Substitutions in a helical minibinder against a bacterial DUF5615 domain-containing protein

The binder covers a patch of the DUF5615 domain-containing protein formed by two helices, the loop between them and a neighbouring strand. Leucines and a phenylalanine give this surface a nonpolar middle, with charged side chains around it. The 67-residue binder meets it mainly with two helices of its own.

Target sequence: MKIFLDENLPRKLVRMLRAEGHDVESVYTLRLQGLANGKLYEFAKESFDLCFTRDSGFANAARGATTSTRLTLLRVTLLQKPQDEFVLDFITAFRKTDWGKFGNGDDWP

Starting binder sequence: QPVAPVTPAHRAILRFLLRLIREARRAGEASPDNPEFRIIMRSARALMRHQREWRRAMRAAGLDPDQ

A model of the two together, with the target as the first chain:
């Protein structure tokens, strides 16, 4: 899958998801820090299958979008933890997820 | 430290940002006082710098950066 990670997610997730065979980019790998969520979404719709964010405003805007898109944007609701523990929780949830049950703007997992 | 590769996504976002810059210039919004324009310009400059660094690293290794 093609995956985009928001700036509020640990940078090492890019490497870990790439090791599982996904095409992964983030705000950091694409040098997009500070770019407005609307511009990030406009770009991501054309280039990615999944987008993960911790930003509820971003997820709310995605739910309000009227245009059909290949992108599913998900708000990550995992508990805040030290980075290594958070990353393990993320990967564990990612591996067991049925992506077909999630809609654009949903909370994940 | 090795230079991270420039991927098709890096090229796509740079094209997107350059389009936003052109649109801002046409609309009269390309000002240092416009915070969104400053962020777009900063991101475009960083991506262009990364591309230059990658091309330099590829050439130093005897490789074609366009392949």

All structures and changes in binding described here are computational predictions, and none has been checked by measurement. Each variant carries one substitution and is compared with the parent sequence, meaning the best design up to that point.

1. Ala9 to Asp changes a residue in the binder's first helix that packs against the target's Glu25. The Asp9 variant probably binds less strongly, according to the model. It has no reliably predicted pose, so its contacts are unknown, but repulsion between the new carboxylate and Glu25 is a plausible cause.

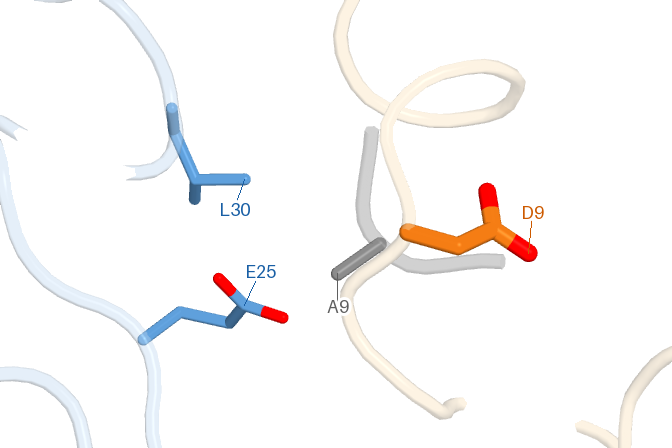
Ala9 to Asp, overlaid on the parent's pose near Glu25 and Leu30, with the old side chain gray, the new one orange and target residues blue. In every panel, a dashed line is a polar contact in that particular model; some don't hold up in repeat predictions, and the text doesn't count them.

2. Ile39 to Thr alters the second helix where it rests on Gly34 and Leu35 of the target loop. From what the model says, this likely has little effect on binding. Thr39 keeps the Gly34 contact and loses Leu35, suggesting that this position need not reach the leucine. Ile39 stays.

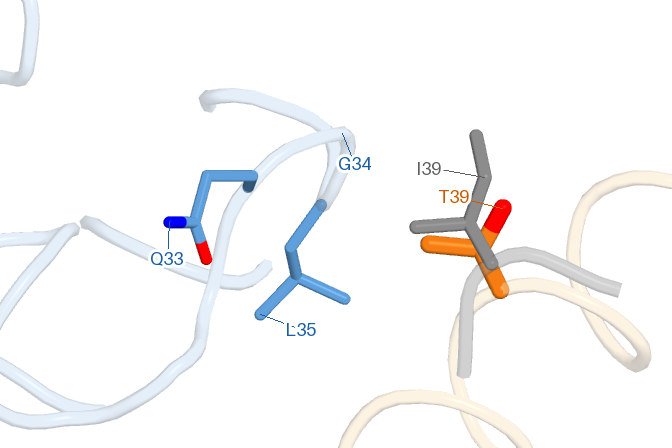
Ile39 to Thr beside the target's Gln33, Gly34 and Leu35.

3. Ile39 to Leu puts an isomer in place of the same isoleucine, against target Gly34 and Leu35. With this substitution, the binder is expected to grip more loosely than the parent does. Both contacts persist, so they do not explain the loss. Shape may matter, since isoleucine and threonine branch at the beta carbon and leucine branches farther out.

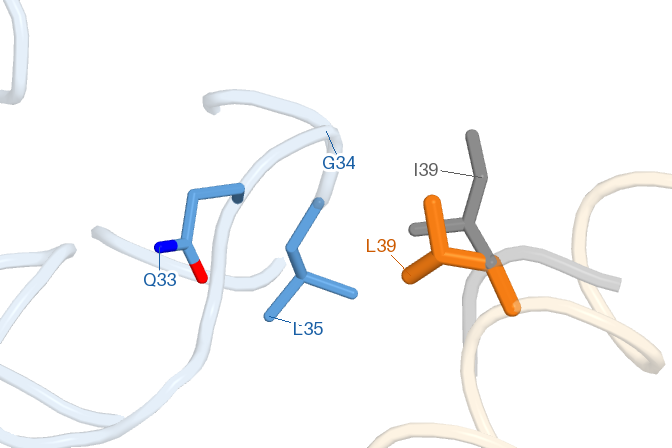
Ile39 to Leu with target residues Gln33, Gly34 and Leu35.

4. Arg42 to His replaces a second-helix side chain that hydrogen-bonds to the backbone of target Gln33. The His42 variant is predicted to bind about as strongly as the parent. Histidine makes no lasting contact with the target, so the hydrogen bond appears dispensable. Arg42 is retained.

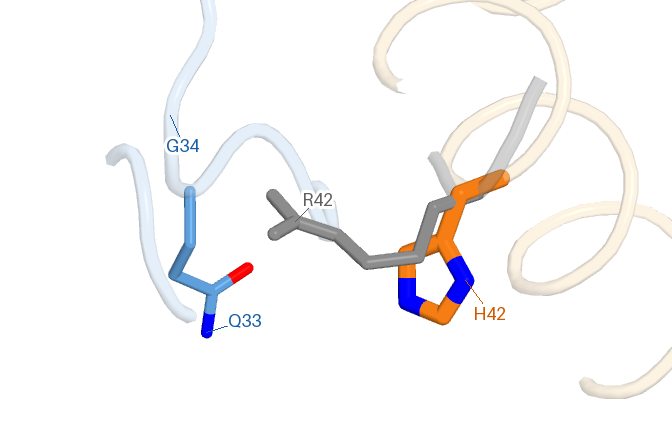
Arg42 to His near the target's Gln33 and Gly34.

5. Ser43 to Ile removes a second-helix hydroxyl that hydrogen-bonds to the backbone of target Arg31. The model indicates that this likely enhances binding. Ile43 packs against target Leu32, and nonpolar contact here seems to be worth more than the hydrogen bond. Elsewhere, binder Phe16 gains contact with Lys39, while binder Ile39 and Ala46 lose Leu35 and Arg31, respectively. This variant becomes the parent sequence.

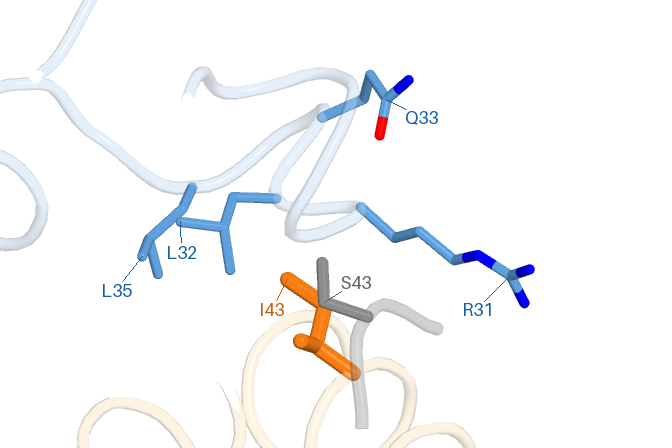
Ser43 to Ile alongside target residues Arg31, Leu32, Gln33 and Leu35.

6. Arg42 to Tyr exchanges the arginine bonded to the target's Gln33 backbone for an aromatic ring. Once the change is made, the binder is predicted to hold the target far more loosely. The model finds no dependable pose. Histidine gave up the hydrogen bond at no evident cost, so the larger, rigid ring is the likelier problem.

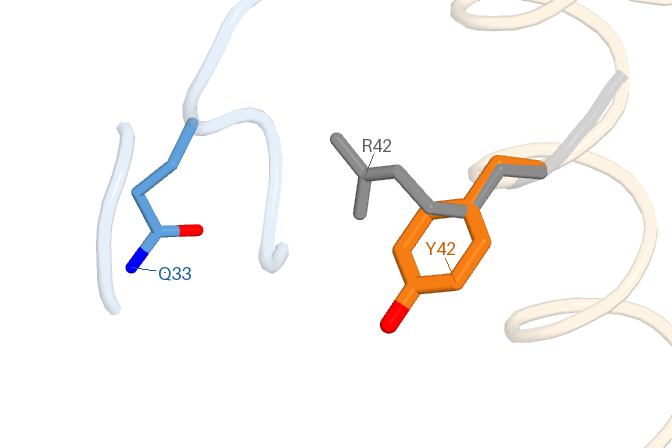
Arg42 to Tyr, overlaid on the parent's pose beside the target's Gln33.

7. Ile13 to Lys changes a first-helix residue that lies against target Leu32 and Phe43. The Lys13 variant probably binds much less strongly in the model's estimation. Lysine keeps both contacts, packs on Leu30 and hydrogen-bonds to its backbone. The cost of placing a long, charged side chain among nonpolar residues presumably outweighs these additions.

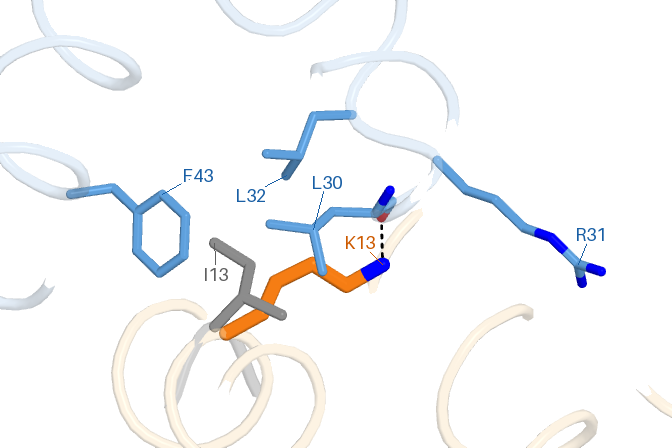
Ile13 to Lys among the target's Leu30, Arg31, Leu32 and Phe43.

8. Ala12 to Tyr enlarges a first-helix residue that only grazes target Phe43 and Ser47. By the model's account, this likely diminishes binding greatly. The complex cannot be placed with confidence. Alanine's light contact may reflect a narrow gap between the helix and the target, with no room for a ring.

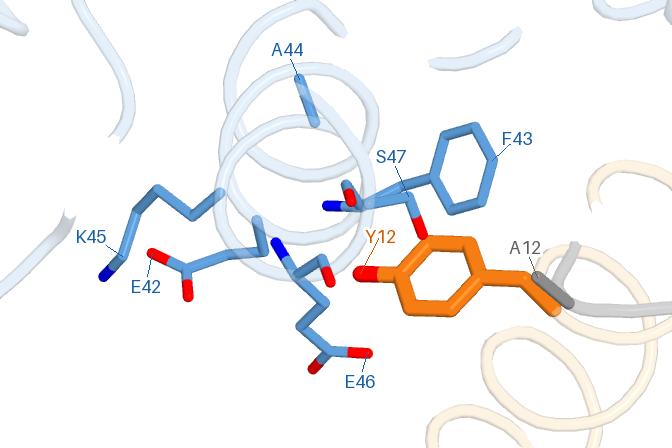
Ala12 to Tyr, overlaid on the parent's pose next to the target stretch from Glu42 to Ser47.

9. Phe16 to Lys replaces the first-helix ring that packs against target Lys39, Glu42 and Phe43. With lysine here, the computed grip is far looser than the parent's. No trustworthy pose emerges. Although lysine could in principle pair with Glu42, it gives up a broad packing surface and brings positive charge near Lys39, either of which could explain the loss.

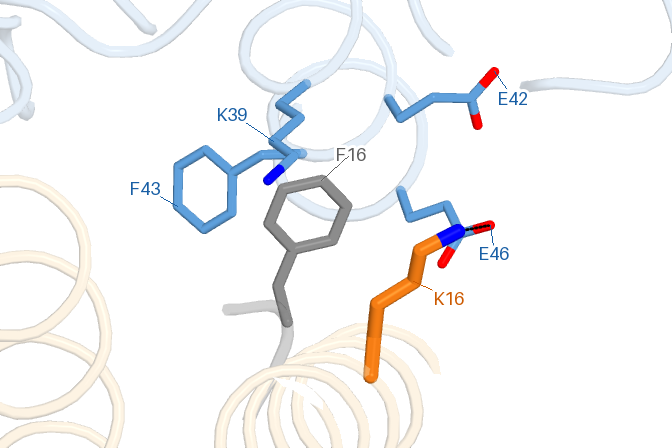
Phe16 to Lys with the target's Lys39, Glu42, Phe43 and Glu46.

10. His10 to Ala shortens a first-helix residue that, in the current parent, packs against target Leu30. The Ala10 variant is predicted to bind less strongly. Its methyl group scarcely reaches Leu30, which suggests that the histidine ring provides useful cover for this leucine.

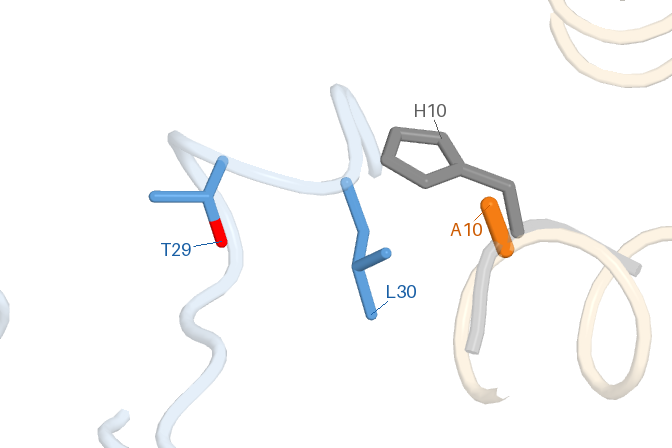
His10 to Ala beside target residues Thr29 and Leu30.

11. Ala12 to Trp puts the largest side chain where alanine lightly brushes target Phe43 and Ser47. From what the model says, binding likely falls sharply. As with tyrosine, the pose is uncertain, and the two results together point to limited space at this position.

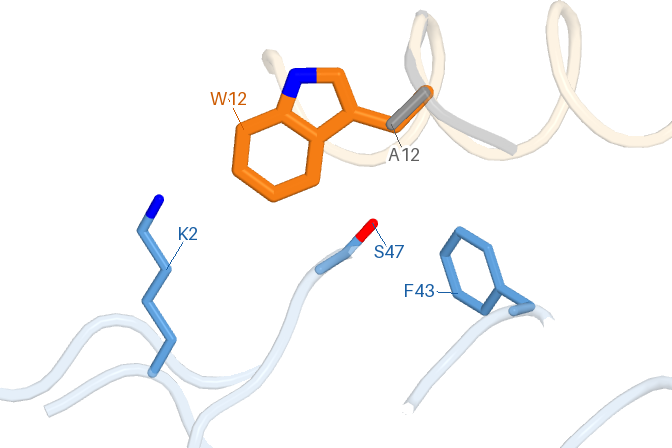
Ala12 to Trp near the target's Lys2, Phe43 and Ser47.

12. Leu17 to Tyr changes a first-helix residue that makes only glancing contact with target Leu35. After this substitution, the binder is expected to grip much more loosely than the parent. There is no reliable pose to inspect. The ring and its hydroxyl may crowd the interface or disturb the packing of the binder's own helices.

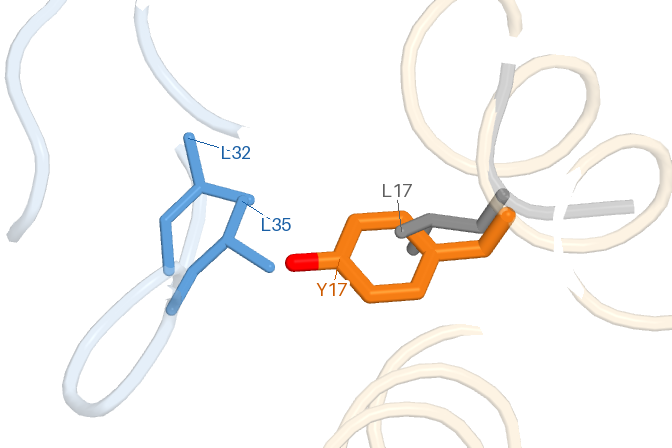
Leu17 to Tyr with the target's Leu32 and Leu35.

13. Leu47 to Asn makes a second-helix residue polar at a site where it now hardly meets target Leu30. The Asn47 variant probably binds more strongly, the model suggests. Asparagine sits lightly against Leu30 and Arg31, and binder His50 begins to pack on Arg31. A smaller, polar residue may let this part of the helix settle against the arginine. The variant becomes the parent sequence.

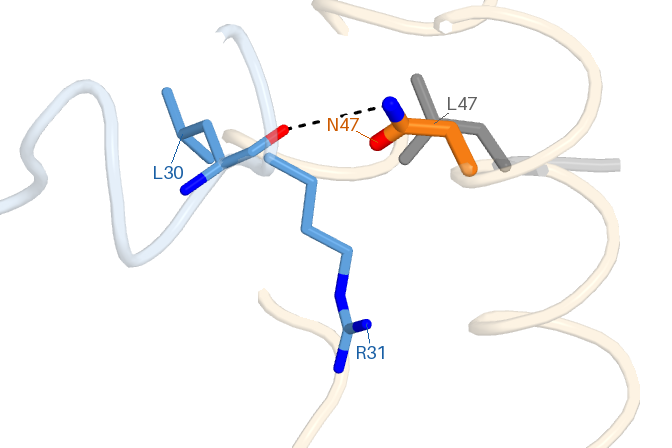
Leu47 to Asn next to target residues Leu30 and Arg31.

14. Arg19 to Ala removes a first-helix side chain that forms a salt bridge with target Glu46. The model indicates that this likely leaves binding about the same. Ala19 has no persistent target contact, so the bridge seems to add little, as is common for charge pairs exposed to water. Arg19 stays.

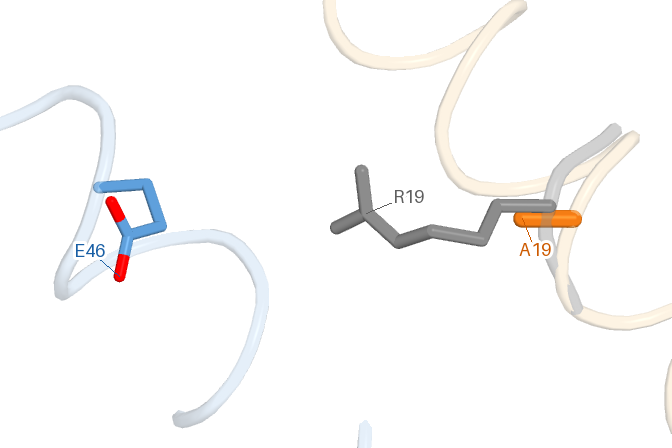
Arg19 to Ala opposite the target's Glu46.

15. Ile43 to Thr shrinks a residue that, in this parent, packs against both Leu32 and Leu35 of the target. With threonine in place, the binder is predicted to grip about as tightly as before. Thr43 loses Leu35 but still packs on Leu32, perhaps through the methyl group that serine lacks. Ile43 is kept.

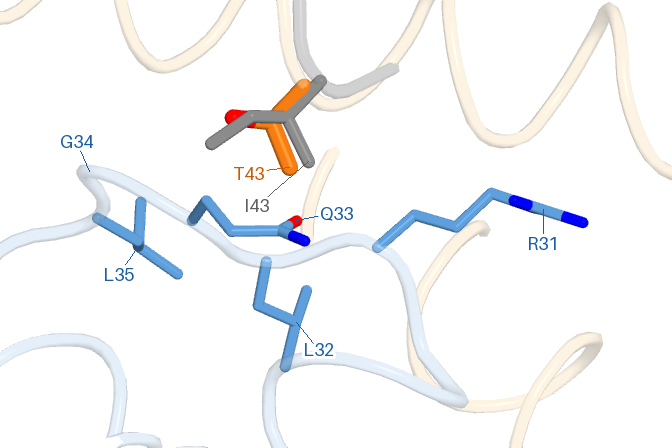
Ile43 to Thr against the target loop from Arg31 to Leu35.

16. Ala61 to Asn changes a residue late in the second helix that has no regular contact with the target. The Asn61 variant is predicted to bind about as strongly as the parent. Asparagine makes no steady contact either, as expected away from the interface, and the parent sequence is unchanged.

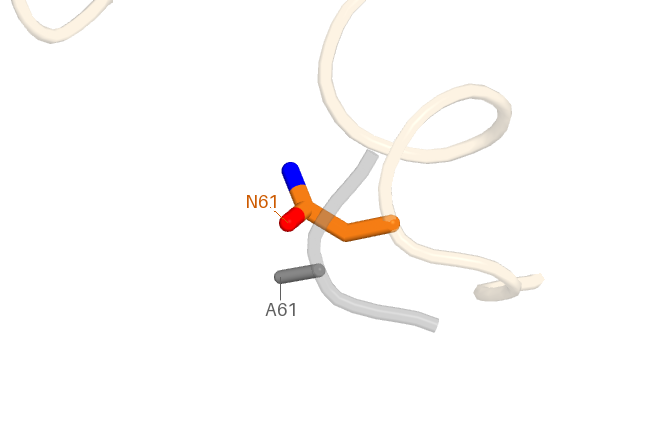
Ala61 to Asn, with no target residue close enough to be drawn.

17. Leu20 to Glu introduces a negative charge where the first helix packs against target Lys39. From what the model says, this likely makes little difference to binding. Glu20 keeps the packing and adds a salt bridge to Lys39, while binder Ala9 gains contact with Leu30. The bridge may only repay the cost of taking water away from the charges. Leu20 remains.

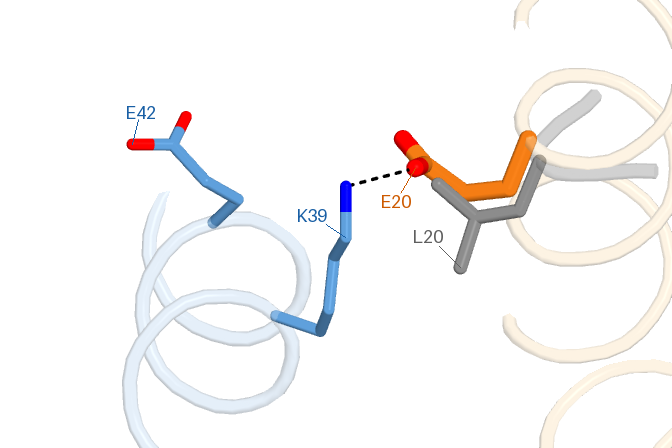
Leu20 to Glu beside the target's Lys39 and Glu42.

18. Ile43 to Leu moves the branch point of the side chain lying on target Leu32 and Leu35. Once it is made, the modelled grip is about as tight as the parent's. Leu43 preserves both contacts, so this position seems less particular about shape than binder position 39. Ile43 stays.

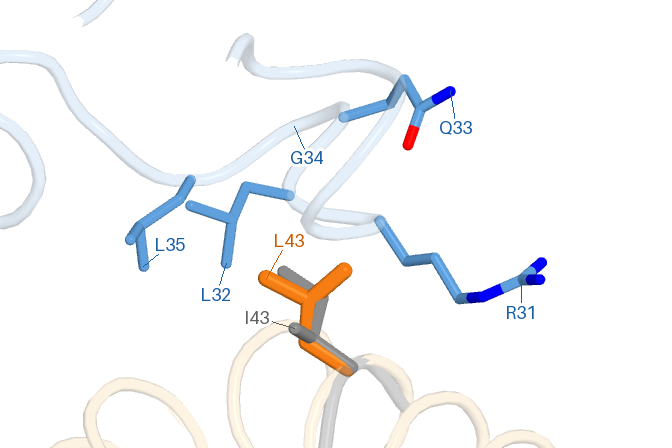
Ile43 to Leu with the target stretch from Arg31 to Leu35.

19. Ile13 to Ala trims the first-helix side chain that rests on target Leu32 and Phe43. The Ala13 variant is predicted to bind far more strongly. Alanine retains only the Phe43 contact, while binder Asn47 gains a hydrogen bond to the backbone of target Arg31. Isoleucine may have been too bulky for both helices to seat well, and crowding could also have contributed to the lysine result. This variant becomes the parent sequence.

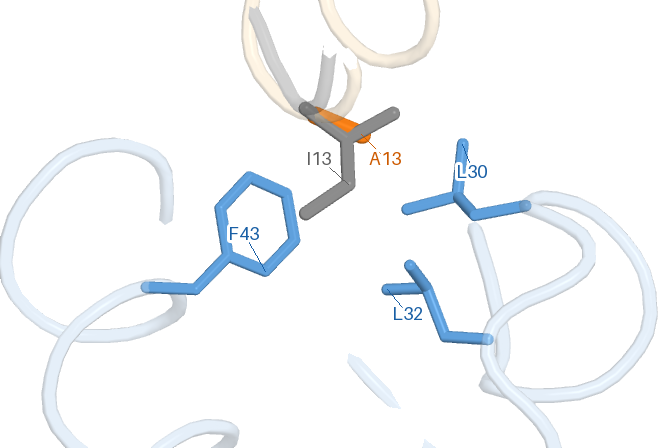
Ile13 to Ala among target residues Leu30, Leu32 and Phe43.

The best design overall carries Ser43 to Ile, Leu47 to Asn and Ile13 to Ala. It has a confidently modelled interface and is predicted to bind far more strongly than the starting design.

Final binder sequence: QPVAPVTPAHRAALRFLLRLIREARRAGEASPDNPEFRIIMRIARANMRHQREWRRAMRAAGLDPDQ

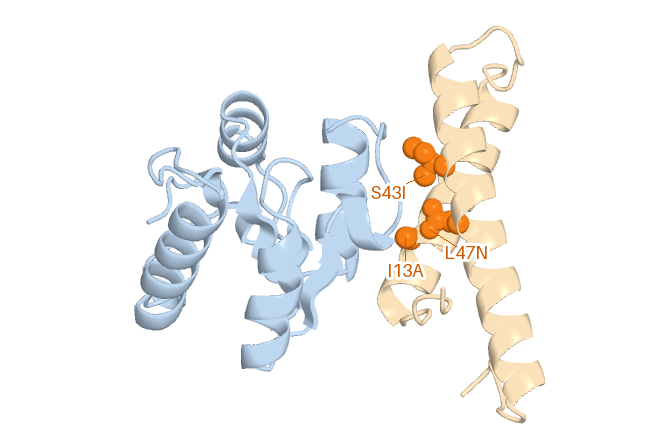
The final complex, with the target pale blue, the binder pale orange and the side chains that differ from the start shown as orange spheres.

The predictions favor a close, largely nonpolar fit over the target's Leu30, Leu32 and Phe43. On the binder's first helix, that means alanines at 12 and 13, flanked by the larger His10 on target Leu30 and Phe16 on target Lys39, Glu42 and Phe43. Binder Leu17 packs on Leu32 in the final model. Near the start of this helix, Ala9 lies against target Glu25, which also hydrogen-bonds to binder Thr7.

On the second helix, the predictions favor a side chain at 43 that reaches target Leu32, with isoleucine, leucine and threonine performing alike. Position 39 does best with isoleucine or threonine against target Gly34. Asparagine is preferred to leucine at 47, where it joins binder His50 in engaging target Arg31.

The changes to avoid in the binder are aspartate at 9, alanine at 10, lysine at 13 or 16, leucine at 39, large aromatic rings at 12, and tyrosine at 17 or 42. The salt bridges from 19 and 20 and the hydrogen bond from 42 make little predicted difference, so the fit at the nonpolar centre deserves attention first.